Minibinder variants against a putative gamma-glutamylcyclotransferase from Actinomycetes

Target sequence: MDRLSERRQPLFVYGTLLFPQILRALLGRVPDSAPAAAPGWRAAPLAAHPYPALVPASGTASGRLLSELTEAECRVIDTYEGDGYDVRRLSLVGGEEGWGFVADGPVDAAPGDWDPDAFAAEHLDAYVEACTALRARLLPSPPA

Starting binder sequence: SKLTVAEVRRKFDQLRHLPPQDMVKFFAAIREIEKLEREGGENAEEKIQRNINILTDVLKRGEEKDREAEAAAAQQ

Modelled complex:
Amino acid sequence: MDRLSERRQPLFVYGTLLFPQILRALLGRVPDSAPAAAPGWRAAPLAAHPYPALVPASGTASGRLLSELTEAECRVIDTYEGDGYDVRRLSLVGGEEGWGFVADGPVDAAPGDWDPDAFAAEHLDAYVEACTALRARLLPSPPA
Amino acid sequence: SKLTVAEVRRKFDQLRHLPPQDMVKFFAAIREIEKLEREGGENAEEKIQRNINILTDVLKRGEEKDREAEAAAAQQ
Repeated sequence: MDRLSERRQPLFVYGTLLFPQILRALLGRVPDSAPAAAPGWRAAPLAAHPYPALVPASGTASGRLLSELTEAECRVIDTYEGDGYDVRRLSLVGGEEGWGFVADGPVDAAPGDWDPDAFAAEHLDAYVEACTALRARLLPSPPA
Repeated sequence: SKLTVAEVRRKFDQLRHLPPQDMVKFFAAIREIEKLEREGGENAEEKIQRNINILTDVLKRGEEKDREAEAAAAQQ
């Protein structure tokens, strides 16, 4: 159900949620964030999808920590990530911990690291449109 | 049963309980198809079909979610 909550923060993001445009479309704001990195993980490209998956690896996955997410925002993000991911506590560089979405089963990971610039050039506008529609369905307008 | 993009959009508009991550997949695939139709390129037809298959799978999941929600409501 709710894999992410106010008690399971900060959130480590490494893929599509790196983009302020997606965060604003999805949440209505851009949460405060700081650079972070997760040793023992890789943000792997997926053969059939424009988004990545966080998989075990000998390197370090770069990302950011999102903080002070509200309970409603946690629900929206949890819904956005869908059933294919689970949330795990991650040990981060500098001794911090964060919560990150990790693939909940086998994935067809490609070699190398997921390329956020390629994603932005090819897919970001479509994702912003989809996230705008998603937010509208999750946060209906109040009656006048 | 092969669906056109127009038919896929119409079915999407009718779905009430499509999971939000599948909405993301839906719009991403639609925009990719539209780009490939406009620009063409190597293996464009195969790539378009791959994206149509993604849309079809999303629609099937959304129809099942709607059926499950209708069944749950009927039990109330």

The site was a mostly helical surface of the target. It offered the small side chains of Ala126, Ala130 and Ala133, a largely nonpolar patch around Tyr80, Tyr127 and Leu134, and charges at Asp125, Glu129 and Arg137. The 76-residue starting binder lay against it mainly through helix 2, using Pro20, Met23, Val24, Phe27, Ala28 and Arg31, while Phe12 reached in from helix 1.

All structures and effects on binding described here were computed, not measured at the bench. Each mutant was made from the running best and compared with it, beginning with the starting design.

1. F27I replaced the binder's Phe27, which lay on helix 2 against the target's Glu129, Ala130 and Ala133. As modeled, the substitution appeared to impair binding, and it was dropped. The mutant could not be placed reliably on the target, so there were no new contacts to read. A flat ring probably covered the shallow alanine surface better than a shorter, branched side chain could.

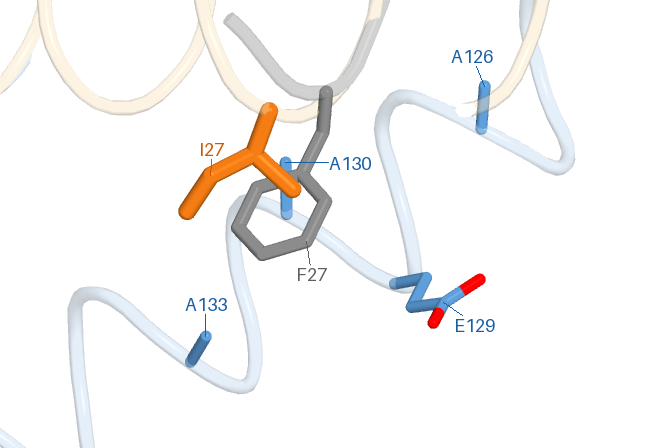
F27I beside target Ala126, Glu129, Ala130 and Ala133, with the old side chain in gray, the new one in orange and the target's residues in blue. These views use one predicted model apiece and draw its polar contacts as dashes; some don't hold up in repeat predictions, and the text doesn't count them.

2. V24W enlarged a helix 2 residue that touched the target's Tyr80, Tyr127 and Ala130. In short, the prediction was for little change in binding, and Val24 stayed. The tryptophan met target Tyr51, Tyr80 and Tyr127, hydrogen bonding to the last, but no longer touched Ala130. Elsewhere, binder Leu15 gained a backbone hydrogen bond with target Arg137, and binder Phe27 reached target Ala126. The cost of accommodating the indole may have offset these additions.

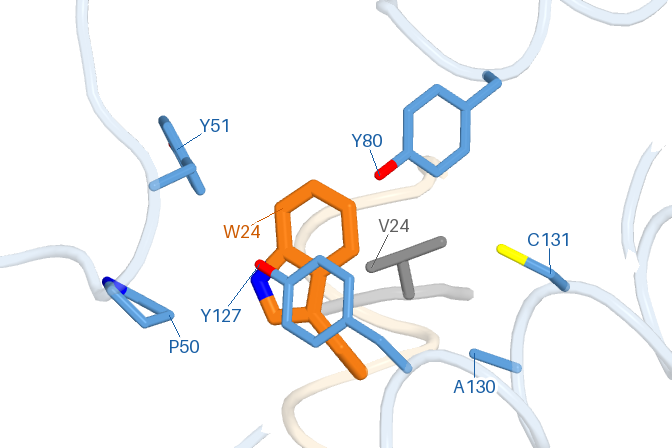
V24W among target residues including Tyr51, Tyr80, Tyr127 and Ala130.

3. R31Y exchanged the binder's Arg31, which rested on the target's Asp125 and Ala126 and formed a salt bridge with Glu129. Judged against the running best, the predicted effect on binding was about neutral, so the arginine was retained. Tyrosine lay against the same residues without the salt bridge. Its ring and polar hydroxyl perhaps made up for the missing charge at this acidic spot.

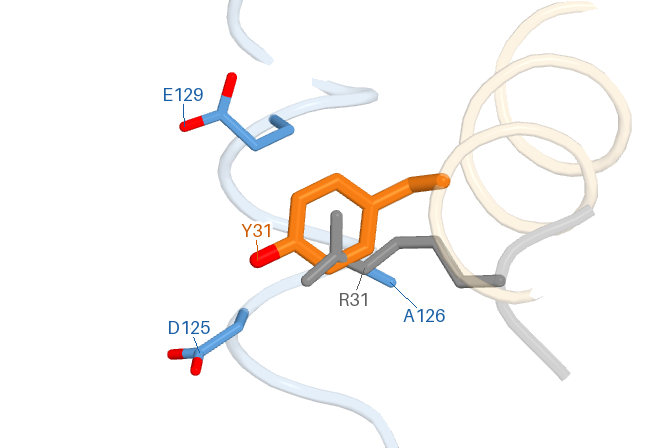
R31Y next to target Asp125, Ala126 and Glu129.

4. K65L altered Lys65, on the binder's helix 3, which had no persistent contact with the target. In the model it appeared to enhance binding, and this mutant became the running best. The leucine did not engage the target either, but binder Phe12 now touched target Ala133, binder Phe27 reached target Ala126, and binder Arg31 added a salt bridge to target Asp125. Leucine suits helices and may have steadied the fold, letting the binding face sit more closely.

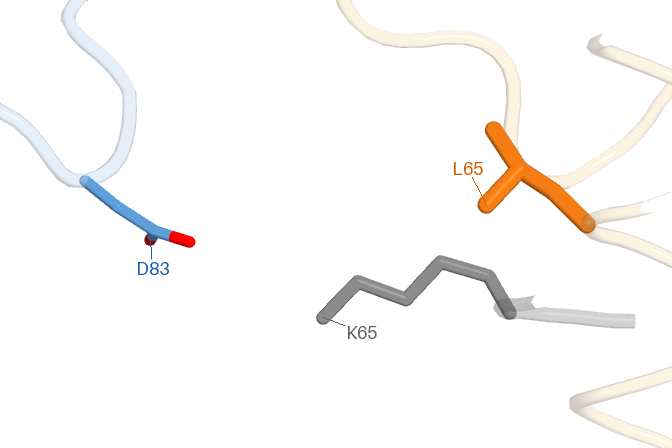
K65L shown with target Asp83.

5. R31W, made with Leu65 now in place, replaced the arginine that touched target Ala126 and paired with Asp125 and Glu129. The computed verdict was much weaker binding, and the mutant was set aside. No dependable complex emerged. A bulky, uncharged indole cannot form salt bridges, and it presumably offered this acidic spot less in return than tyrosine had.

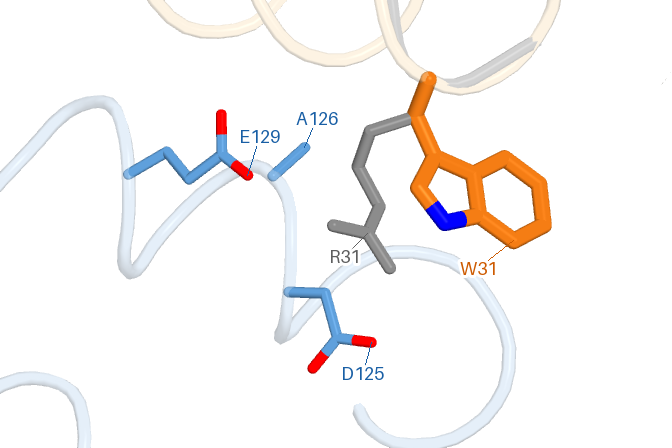
R31W laid onto the earlier design's pose, near target Asp125, Ala126 and Glu129.

6. F27Y added a hydroxyl to the binder ring that covered the target's Ala126, Glu129, Ala130 and Ala133. Relative to the running best, predicted binding fell sharply, and phenylalanine was kept. The binder's position on the target became uncertain. Burying a hydroxyl without a hydrogen-bond partner is costly, which could explain so large a response to so small a change.

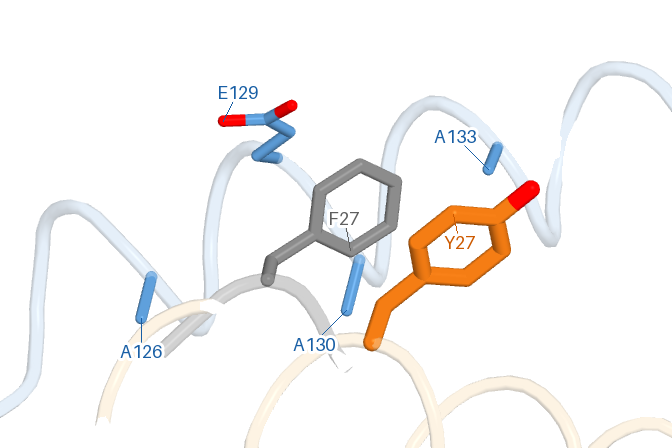
F27Y with target Ala126, Glu129, Ala130 and Ala133.

7. M23Q changed the helix 2 methionine that leaned on the target's Leu134 and Arg137. When modeled, it appeared to impair binding severely and was not carried forward. There was no trustworthy arrangement of the two chains to inspect. Glutamine is close to methionine in length, so the likelier trouble was a polar amide facing the target's leucine.

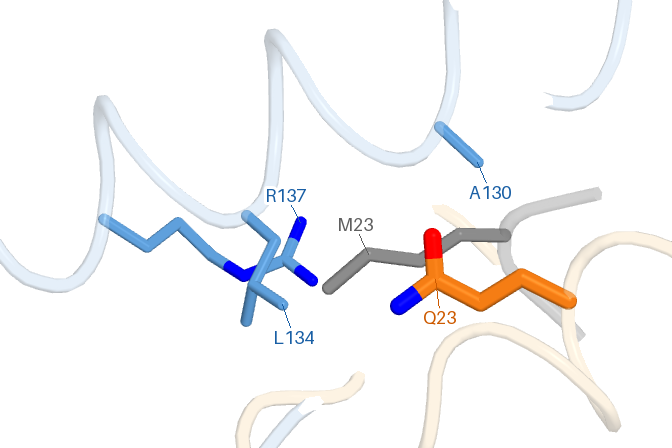
M23Q alongside target Ala130, Leu134 and Arg137.

8. F27I was tried again, this time in the Leu65 background, where binder Phe27 touched target Ala126 as well as Glu129, Ala130 and Ala133. The prediction came down to far worse binding, leaving the running best unchanged. Once more the mutant lacked a convincing placement, consistent with isoleucine being unable to span the surface that the ring had covered.

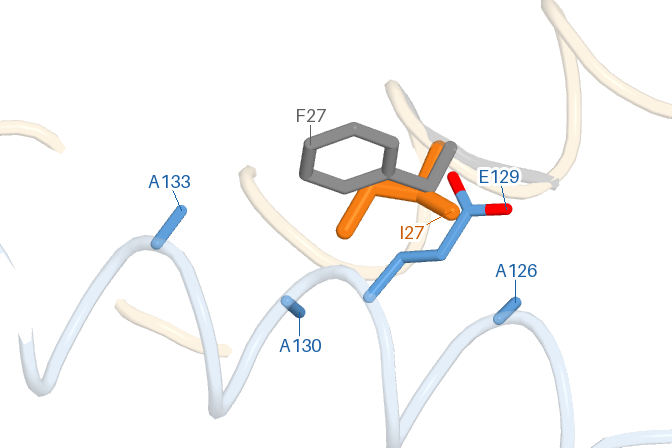
F27I superposed on the earlier design's pose, with target Ala126, Glu129, Ala130 and Ala133.

9. F27K put a flexible, positively charged side chain in place of that same ring over the target's alanines and Glu129. Its computed effect, against the running best, was a large reduction in binding, and it was discarded. No reliable geometry showed where the lysine went. Any attraction to target Glu129 was presumably too little to repay the lost nonpolar packing.

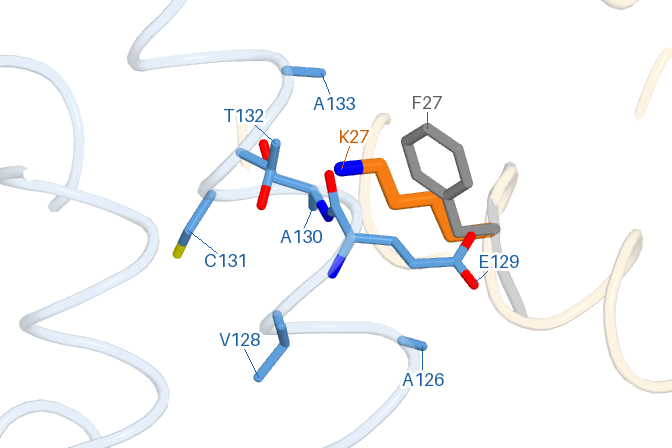
F27K laid onto the earlier design's pose, with target residues including Ala126, Glu129, Ala130 and Ala133.

10. R31F substituted phenylalanine for the binder arginine that bridged to target Asp125 and Glu129. The modeling suggested greatly impaired binding, so Arg31 remained. The complex was too uncertain to assign contacts. The contrast with tyrosine hinted that this position needed a polar tip. However, tyrosine had been tried before the arginine gained its bridge to Asp125, so the comparison did not isolate the hydroxyl.

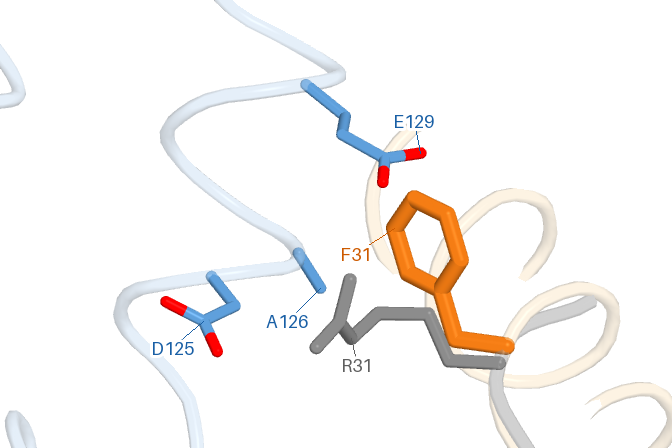
R31F superposed on the earlier design's pose, beside target Asp125, Ala126 and Glu129.

11. F27N placed a small amide where binder Phe27 had covered target Ala126, Glu129, Ala130 and Ala133. In brief, much poorer binding was expected, and the running best stood. The mutant found no well-defined seat on the target. Asparagine is short, polar and a poor helix former, and its result fitted the others here in pointing to a need for a broad, wholly nonpolar ring.

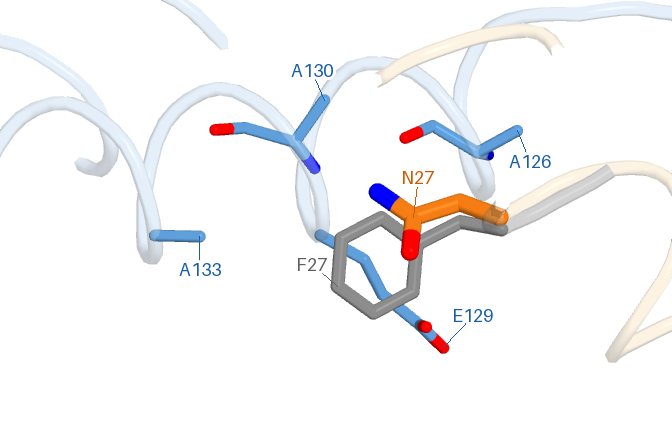
F27N laid onto the earlier design's pose, near target Ala126, Glu129, Ala130 and Ala133.

12. V8F enlarged Val8, a residue on the binder's helix 1 with no lasting target contact. As modeled, it appeared to enhance binding greatly, and Phe8 joined Leu65 in the running best. The phenylalanine made no consistent contact with the target either, so the contacts did not explain the gain. Better packing within the binder was one possibility.

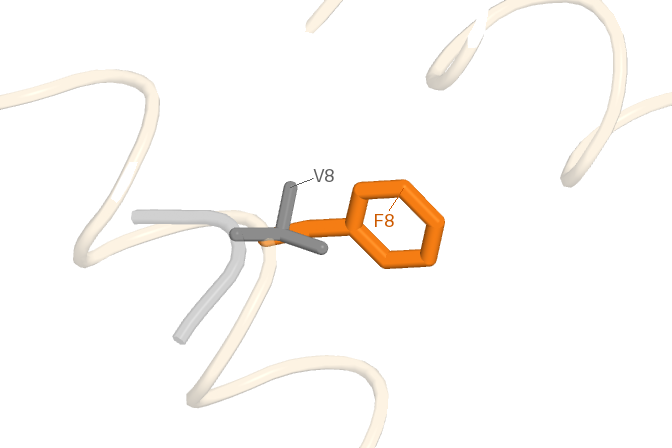
V8F in the binder, with no target residue near enough to be drawn.

13. P20W replaced Pro20, early in the binder's helix 2, which in the running best touched target Tyr80 and Leu134. The prediction, put simply, was worse binding, and the substitution was not kept. Tryptophan spread across target Tyr80, Tyr127, Ala130, Cys131 and Leu134 and hydrogen bonded to the Tyr80 backbone. But binder Gln21 lost its contact with target Tyr51 and its hydrogen bond to Tyr127, and binder Met23 came away from target Ala130. The indole seemed to have made room for itself at its neighbors' expense.

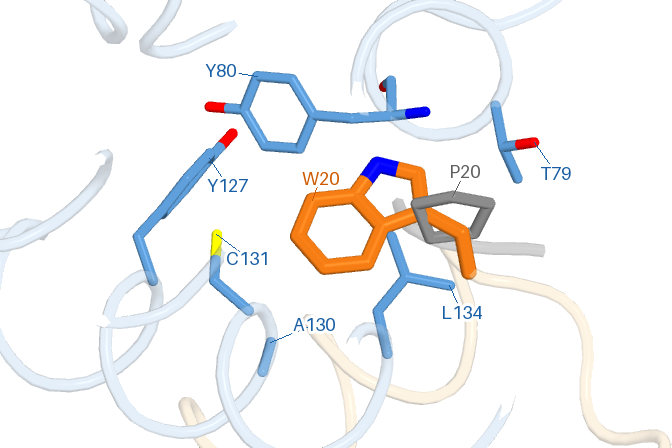
P20W among target Thr79, Tyr80, Tyr127, Ala130, Cys131 and Leu134.

14. R31P introduced proline where binder Arg31 lay on target Ala126 and formed salt bridges with Asp125 and Glu129. Compared with the running best, the result was a steep reduction in predicted binding, and the arginine stayed. Proline kept no regular contact with the target. Besides removing the charge, it probably distorted helix 2, since its backbone nitrogen cannot donate a helical hydrogen bond.

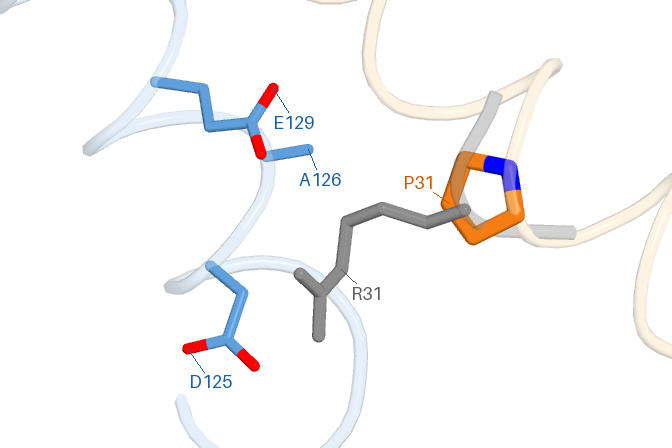
R31P shown with target Asp125, Ala126 and Glu129.

15. R9E reversed the charge of the binder's Arg9, on helix 1, which in the running best formed a salt bridge with target Glu129. The model indicated heavily impaired binding, and the mutant was dropped. It yielded no credible bound arrangement. The simplest reading was that an attraction had become a repulsion between carboxylates.

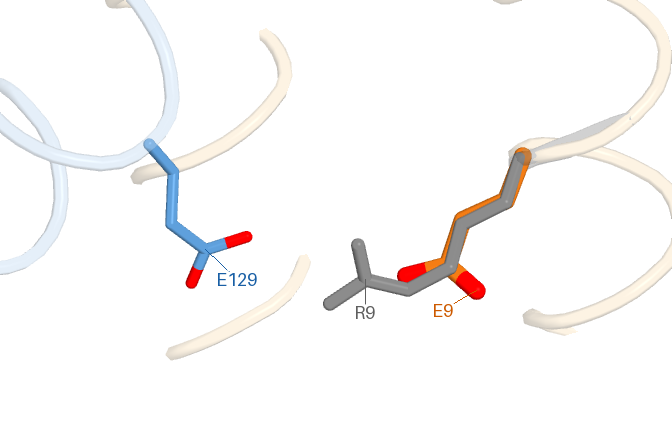
R9E superposed on the earlier design's pose, with target Glu129.

16. P20F put phenylalanine in place of the binder proline that touched target Tyr80 and Leu134. The short answer from the prediction was better binding, and this mutant became the running best. The ring reached target Tyr80, Tyr127, Ala130, Cys131 and Leu134, just as tryptophan had, while binder Gln21 and Met23 kept the contacts that tryptophan had cost them. Phenylalanine was apparently large enough to fill the patch without crowding its neighbors.

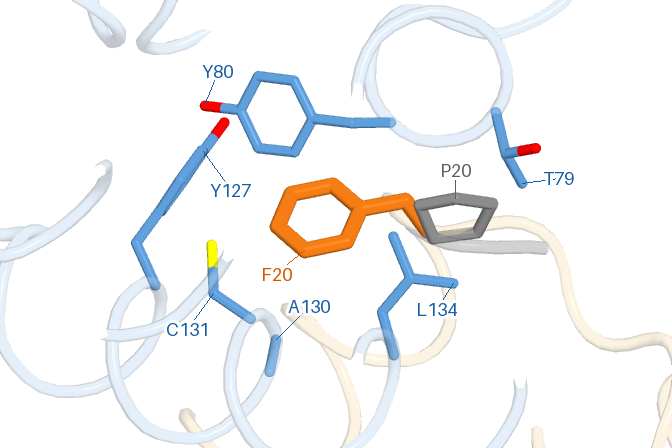
P20F among target Thr79, Tyr80, Tyr127, Ala130, Cys131 and Leu134.

The best design overall carried V8F, P20F and K65L. It was predicted to bind far better than the starting design, and its interface was modeled with confidence.

Final binder sequence: SKLTVAEFRRKFDQLRHLPFQDMVKFFAAIREIEKLEREGGENAEEKIQRNINILTDVLKRGEELDREAEAAAAQQ

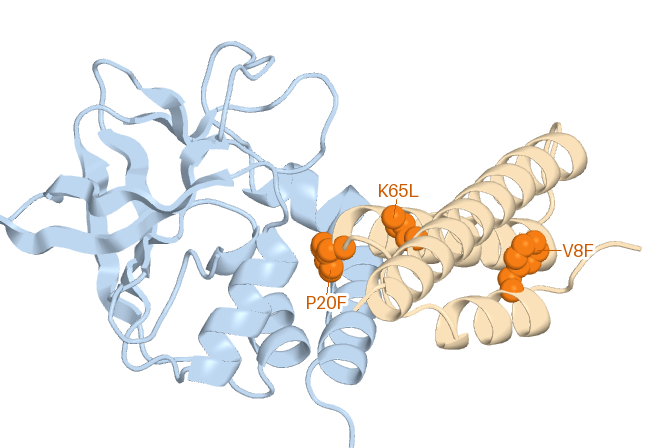
The whole final complex, with the target in pale blue, the binder in pale orange and the side chains from V8F, P20F and K65L as orange spheres.

Taken together, the predictions favored a binder whose helix 2 presented a closely fitted nonpolar face to the target. That meant phenylalanine at binder position 20 for the target patch around Tyr80, Tyr127 and Leu134, methionine at 23 against target Ala130, Ala133 and Leu134, and phenylalanine at 27 over the target's alanines. Valine sufficed at binder position 24, where tryptophan brought no clear advantage.

Around that face, the predictions favored arginine at binder positions 9 and 31, both pairing with target Glu129 and the latter also with Asp125. Binder Gln21 hydrogen bonded to target Tyr127, and binder Phe12 and Leu15 made backbone hydrogen bonds with target Arg137, though no mutant tested those positions. Binder Phe8 and Leu65 were preferred despite having no stable target contact, possibly because they supported the fold.

The changes to avoid in the binder, on this computed evidence, were polar side chains at 23 or 27, isoleucine at 27, tryptophan at 20, glutamate at 9, and phenylalanine, tryptophan or proline at 31. Extra contacts alone did not ensure better predicted binding: the larger side chain favored at position 20 was the one that left its neighbors' contacts intact.